Student: The target is Cupin, from Streptomyces: MHVIATTADDVTTTPNATMTALATPSRGSSELSTWHVDMPAGATGPEHSVSREQVWTLTAGSLEVTCGDRTEKVTAGRTLVLPADAPRRIHAPEAFQAYVAMRADGVVTVTGEDGTRVLPWAR

The starting nanobody is: EVQLVESGGGLVQPGGSLRLSCAASGFLIIFAPMSWVRQAPGKGLEWIGRIKFSGTTTYNPSLKSLVTISRDNSKNTLYLQMNSLRAEDTATYYCATSTNYDSIDDFDYWGQGTTVTVSS

In silico complex, binder last:
Amino acid sequence: MHVIATTADDVTTTPNATMTALATPSRGSSELSTWHVDMPAGATGPEHSVSREQVWTLTAGSLEVTCGDRTEKVTAGRTLVLPADAPRRIHAPEAFQAYVAMRADGVVTVTGEDGTRVLPWAR
Amino acid sequence: EVQLVESGGGLVQPGGSLRLSCAASGFLIIFAPMSWVRQAPGKGLEWIGRIKFSGTTTYNPSLKSLVTISRDNSKNTLYLQMNSLRAEDTATYYCATSTNYDSIDDFDYWGQGTTVTVSS
Repeated sequence: MHVIATTADDVTTTPNATMTALATPSRGSSELSTWHVDMPAGATGPEHSVSREQVWTLTAGSLEVTCGDRTEKVTAGRTLVLPADAPRRIHAPEAFQAYVAMRADGVVTVTGEDGTRVLPWAR
Repeated sequence: EVQLVESGGGLVQPGGSLRLSCAASGFLIIFAPMSWVRQAPGKGLEWIGRIKFSGTTTYNPSLKSLVTISRDNSKNTLYLQMNSLRAEDTATYYCATSTNYDSIDDFDYWGQGTTVTVSS
């Protein structure tokens, strides 16, 4: 078993979100990747899909998730399951924090951009 | 804290070329669409173009033949290459980004700007 300590190198910041890697293959896991997400109020990420299912558990604030024509609001204490390959967009009507779990080999496709992307916070 | 700092402006002759830099700190530019915007004296803001996560660039059609946007992810730095400069390209040039990934006209983070003067 491994107890993992977070360091500064485990934090990735973008204009719309900050991700902190927790358990990932490079940090001692084998099958799962987990990370923490912090999104500031008003932030909106890209429309994207992920090749593996993701589970999001909110611990503070709220998010809006849009899939196709539907938008759902998820508040602190609730859990969101995002199916593999389903396009979605995350918006923060207020700042939120969440834990995310995914199979470690998941990759991202951003709508309108070529190719797949590895998530550094998942490796 | 997110910071953007432009540099490389100055005086250049008509027909000349200039490369502007935008050093970013507090976030990784590879994960953000980054835009260049300019403002000529007494004029409104004019969007020049952007580079997305994939490296894909899009440009204002009126400027497309004159400019090239690139980045160096290891230096966390965005670039604007400008060629065949004209007096009308005299402006303050800004790099900018948004908490909204898809924004091209509403930016939350701006640099202080670097001034380009095209004059004989």

Tutor: All structures and binding effects here are computed rather than measured, so they may be mistaken.

Student: The first trial makes T99R in the binder's CDR3, numbering each chain sequentially. Is the effect on affinity positive, negative, or null?

Tutor: About null, as predicted. Both residues lie against target A43 and share a backbone hydrogen bond with target T44. Arginine also reaches target G42 and the backbone of A41, without evident benefit. The starting sequence remains the working design.

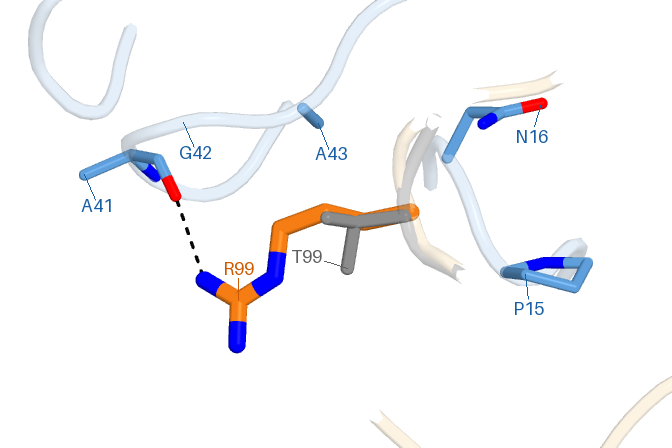
T99R near target A41, G42 and A43, with the old side chain gray, the new one orange and target residues blue. In every panel, a dashed line is a polar contact in that particular model; the text follows the consensus of the predictions, so the two can differ.

Student: Could G26L, S54Y and D102Y cost the binder some grip?

Tutor: Yes, the predicted grip loosens greatly. Binder G26 only grazes target T13, but S54 hydrogen-bonds to target E113, and D102 forms a salt bridge with target R89. The variant cannot be placed reliably, so blaming the loss of those polar pairings is an inference.

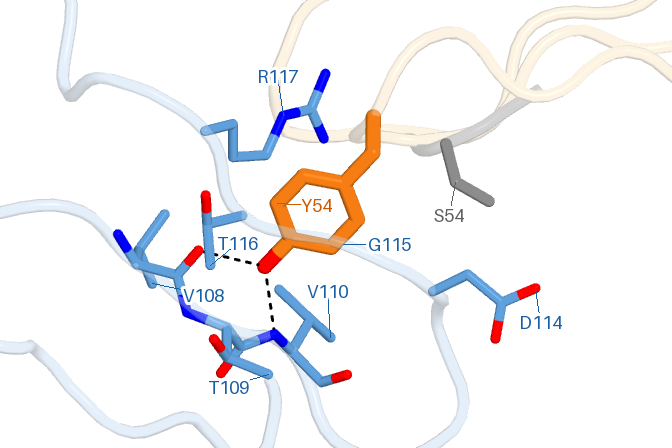
S54Y near target V110, D114 and R117.

Student: Were the binder to carry K52G, how would it fare?

Tutor: Likely worse than the working design. This CDR2 lysine rests against target E113, and glycine removes both its bulk and its complementary charge. That may matter in this sequence, though the new binding geometry is uncertain.

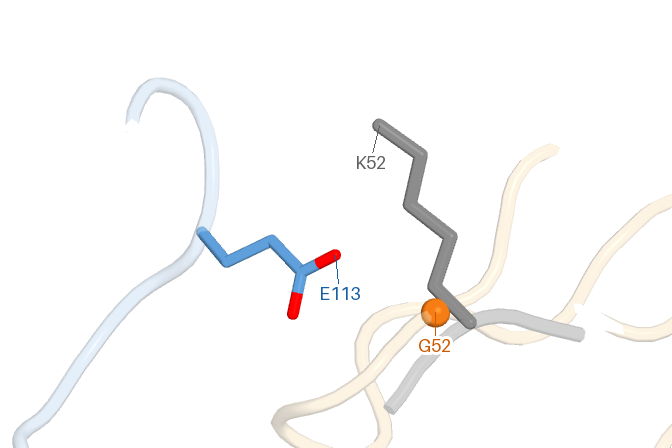
K52G beside target E113.

Student: Is the combination of F27L, F31Y and D102R an upgrade?

Tutor: No, a large predicted downgrade, with no dependable pose. In CDR1, F27 covers target T13 through P15, while F31 meets target T12, T14, P120 and W121. Arginine at binder position 102 could repel target R89, but the edits' effects cannot be separated.

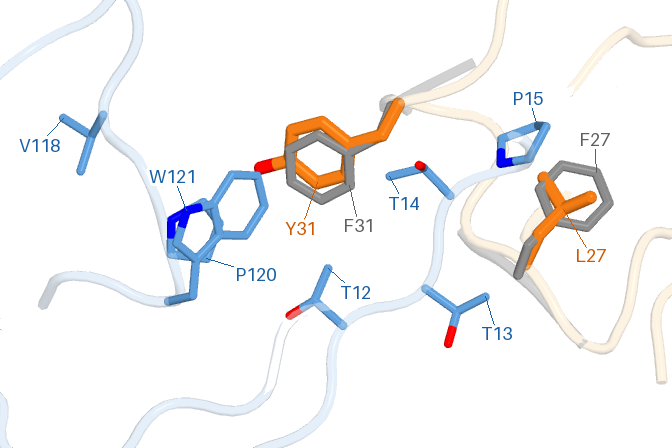
F31Y and F27L, laid onto the earlier design's pose, near target T14, P15, P120 and W121.

Student: What's the likely effect of F31I, S98T and Y101F?

Tutor: Likely a large loss in binding. Binder F31 gives up its ring, and Y101 loses the hydroxyl that can bond to target E113, while S98 only brushes target P15 to begin with. The aromatic changes are plausible causes, but the new contacts are unresolved.

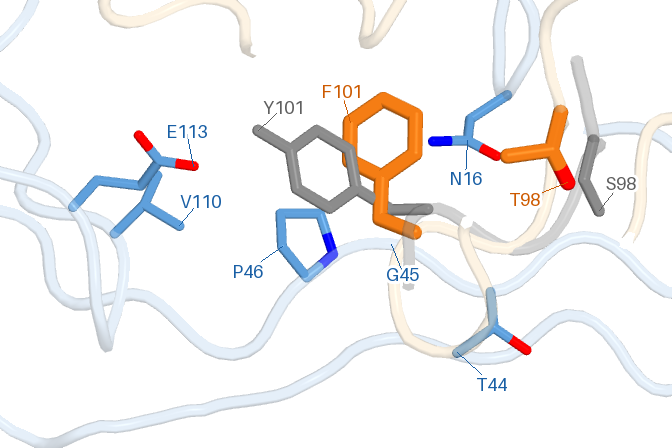
Y101F and S98T near target N16, P46, V110 and E113.

Student: Is S54I alone positive, negative, or null for affinity?

Tutor: Negative, by prediction. Isoleucine cannot reproduce serine's side-chain hydrogen bond to target E113. No clear pose emerges, but a preference for something small and polar would fit both this trial and the earlier tyrosine variant.

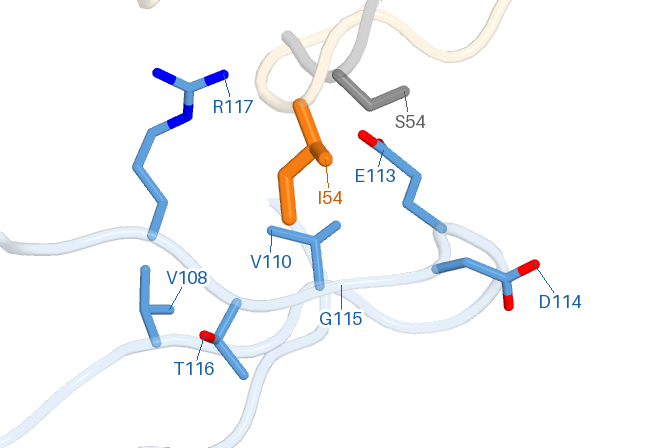
S54I near target E113, D114 and R117.

Student: Could F31N with S98W weaken the binder's hold?

Tutor: Yes, the modelled hold is far weaker. Asparagine puts a small polar group where the binder's phenyl ring meets target P120 and W121, and tryptophan may crowd target P15. Without a trustworthy pose, either explanation remains possible.

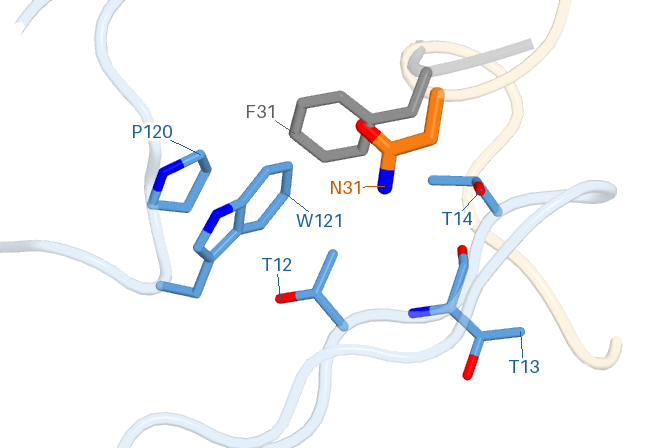
F31N, laid onto the earlier design's pose, near target T12, T14, P120 and W121.

Student: How would a binder carrying Y101P fare?

Tutor: Likely worse than the working design. Binder Y101 lies across target G45, P46 and V110 and bonds backbone to backbone with target T44. Proline lacks both the aromatic ring and a backbone NH, which may explain the loss, though its placement is unclear.

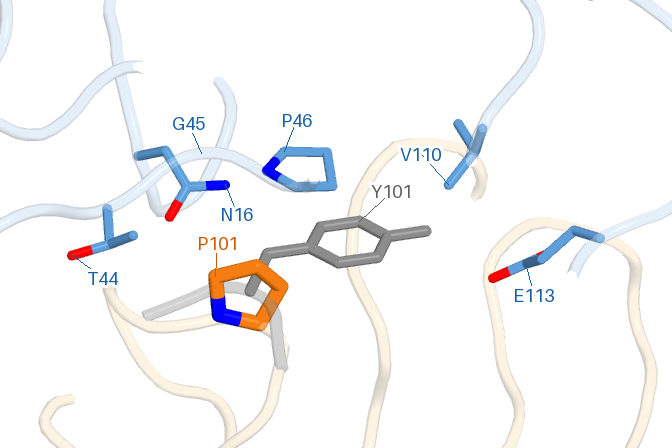
Y101P near target T44, G45, P46 and V110.

Student: Is Y101H an upgrade?

Tutor: No, a steep predicted downgrade, again without a reliable pose. Histidine is smaller and more polar than tyrosine, so it may cover target P46 and V110 poorly. The contacts don't explain why it fares worse than proline.

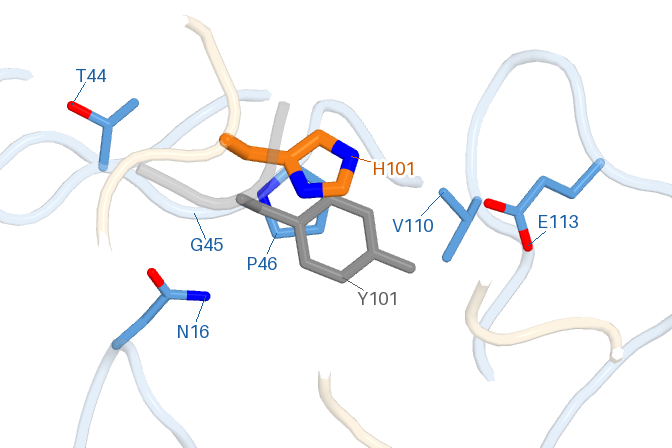
Y101H near target P46, V110 and E113.

Student: What should we expect from F31Y, F53K and D102G?

Tutor: Likely a large loss in binding. Binder F53 leans on target R117, where lysine would bring like charges together. Glycine cannot bridge to target R89, and tyrosine adds a hydroxyl to the ring beside target W121. Any could contribute, and the variant's pose is uncertain.

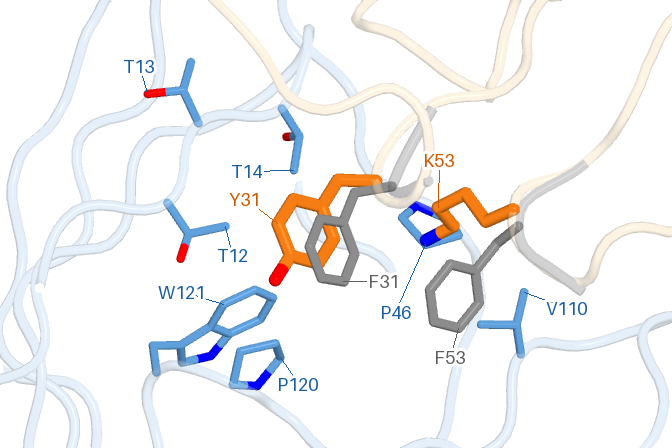
F31Y and F53K, laid onto the earlier design's pose, near target P46, V110, P120 and W121.

Student: Are I30D, T56K and T99R together positive, negative, or null?

Tutor: Positive in the prediction, so all three enter the working design. Binder I30 has no steady partner, whereas D30 makes a salt bridge and a backbone hydrogen bond with target R117. K56 just reaches target G112, and R99 repeats its earlier contacts. Elsewhere, binder Y109 meets target P15 and F31 leaves target T12. Since T99R alone changes little, the new charge pair is a plausible contributor, though no trial isolates it.

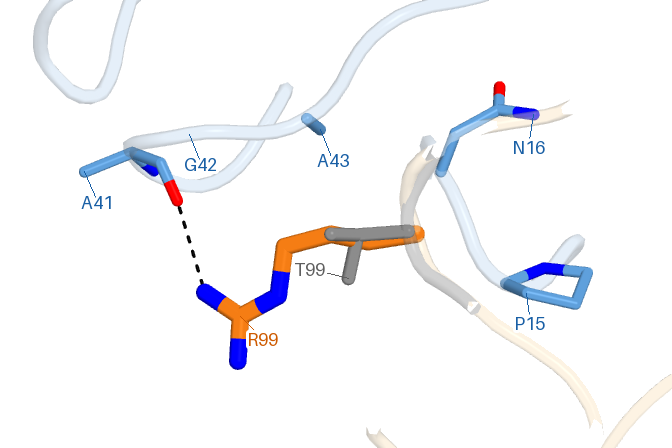
T99R near target P15, A41, G42 and A43.

Student: Could G26Y and D102G cost some grip?

Tutor: Yes, the computed grip loosens. Binder position 26 only skims target T13 with either residue, while G102 loses the salt bridge to target R89 and finds no replacement. That missing charge pair seems the likelier cause.

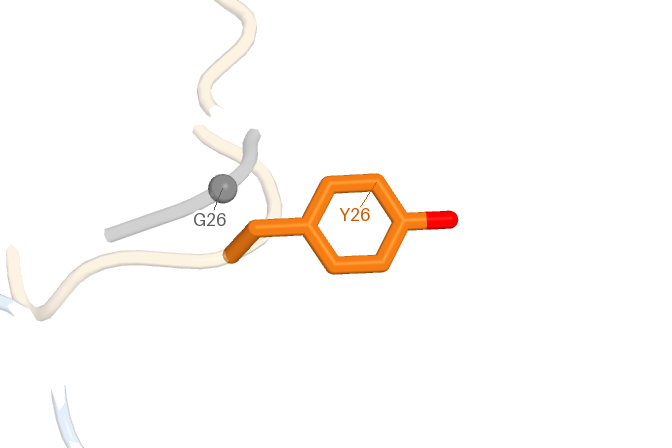
G26Y, with no target residue close enough to be drawn.

Student: Were the binder to carry L28I and D30P, how would it compare?

Tutor: Likely worse than the working design. Isoleucine keeps leucine's contact with target T12 and shows a backbone hydrogen bond to target T13. Proline, however, loses both of aspartate's links to target R117, which suggests that the acid is useful here.

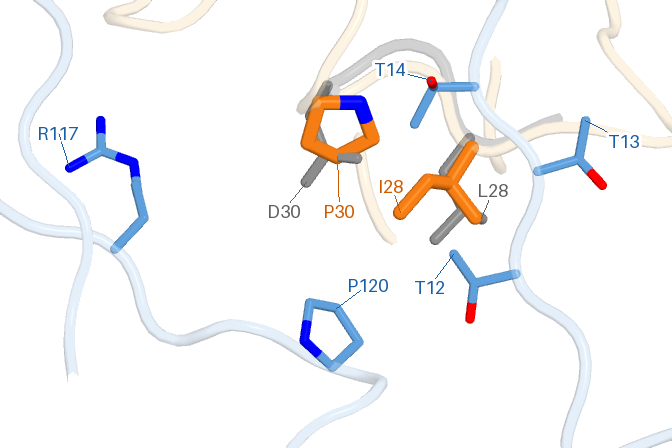
L28I and D30P near target T12, T13 and R117.

Student: Is F27L with K52G an upgrade?

Tutor: Yes, a predicted upgrade, and both edits carry forward. Binder L27 touches target T14 and P15, where phenylalanine touches T13 and P15. G52 hardly reaches target E113, and binder F53 and Y101 lose hydrogen bonds to that residue. These contacts don't explain the gain. K52G alone is unfavorable in the starting sequence, so its effect may depend on context or be outweighed by F27L.

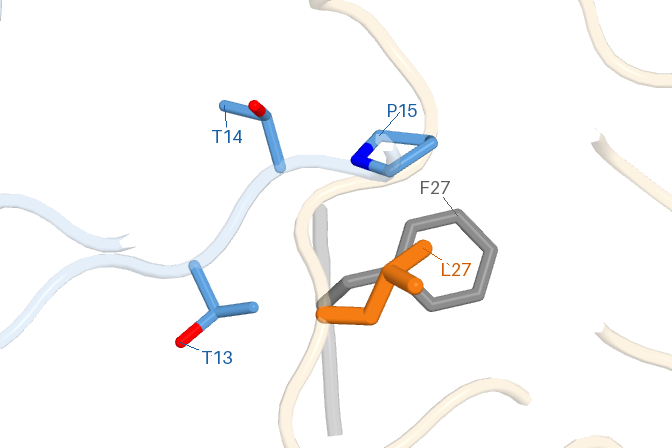
F27L near target T13, T14 and P15.

Student: What's the likely effect of F53W, R99N and Y101M?

Tutor: Likely a large loss in binding. Binder W53 gains target P46 but leaves R117, N99 loses target P40, A41 and G42, and M101 gains packing on target T44 but leaves V110. The backbone bonds to target T44 survive, suggesting that they need suitable side chains around them.

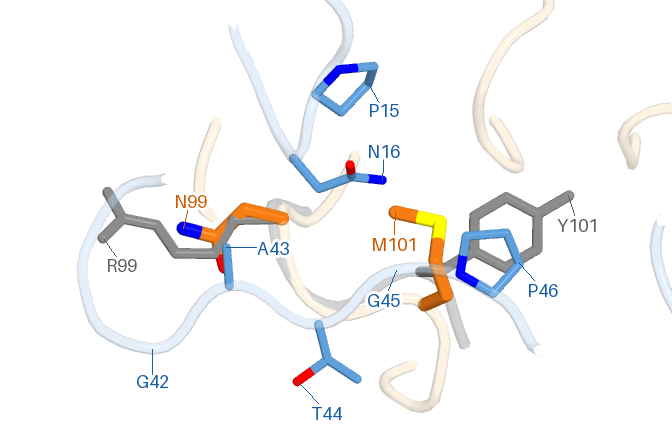
R99N and Y101M near target A43, T44, G45 and P46.

Student: Is the effect of I29F positive, negative, or null?

Tutor: Positive for predicted affinity, and it joins the working design. Neither residue contacts the target steadily. Elsewhere, binder L28 gains target P120, while F53 and S54 gain hydrogen bonds to target E113 and D114, respectively. Binder L27 leaves target T14 and P15, and D30 loses its backbone bond to target R117. The benefit may be indirect, perhaps through a reshaped CDR1.

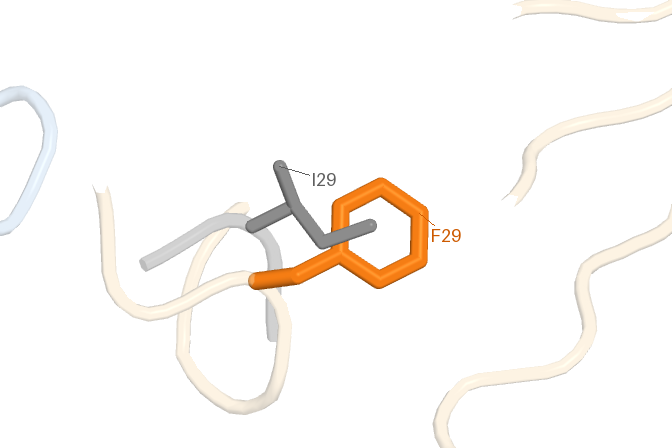
I29F, with no target residue near enough to be shown.

Student: Could G26P, G55V and S98E loosen the grip?

Tutor: Yes, the predicted grip loosens greatly, so none is kept. These positions touch the target lightly at most, before or after. Yet binder S54 loses hydrogen bonds to target E113 and D114, even as L27 and F31 regain contact with target T14. Replacing the flexible glycine beside S54 may distort CDR2, although the other edits could also matter.

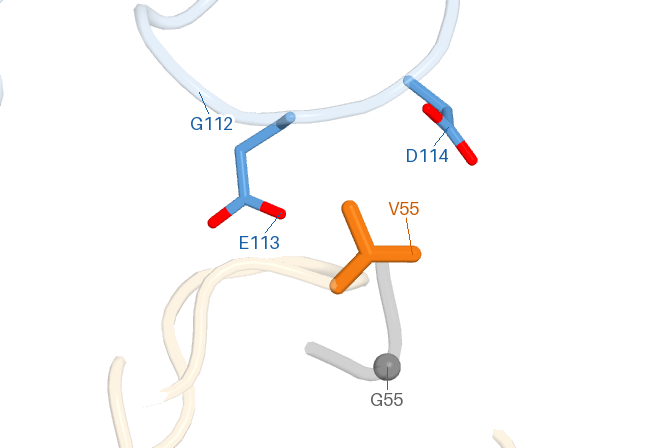
G55V near target G112, E113 and D114.

Student: Which design comes out best overall?

Tutor: The one carrying F27L, I29F, I30D, K52G, T56K and T99R, which is predicted to bind far better than the start and has a confidently modelled interface. Its sequence is: EVQLVESGGGLVQPGGSLRLSCAASGLLFDFAPMSWVRQAPGKGLEWIGRIGFSGKTTYNPSLKSLVTISRDNSKNTLYLQMNSLRAEDTATYYCATSRNYDSIDDFDYWGQGTTVTVSS

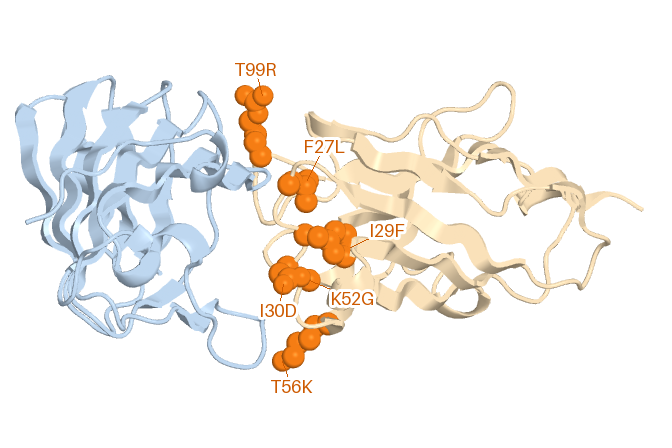
The whole final complex, with the target pale blue, the binder pale orange and side chains that differ from the start as orange spheres.

Student: What does this target want from a binder?

Tutor: The predictions favor aromatic rings over its nonpolar surfaces: binder F31 against target V108, R117, P120 and W121, F53 against target V110, E113 and R117, and Y101 across target G45, P46 and V110. Binder L28 adds packing on target T12 and P120, while A32, T97 and Y109 gather around target P15.

Around those, they favor matched polar partners: a small hydroxyl at binder S54 for target E113, an acid at D102 for target R89, and hydrogen bonds from binder positions 99 through 101 to target T44. Binder K56 ends up paired with target D114. An acid at binder position 30 also looks useful, although its bridge to target R117 is not among the final steady contacts, and phenylalanine at 29 seems to help indirectly.

They disfavor isoleucine at binder position 54 and proline or histidine at 101. Replacing F31, F53 or D102, or adding bulk at G55 or S98, also looks risky, though that evidence comes only from combined edits.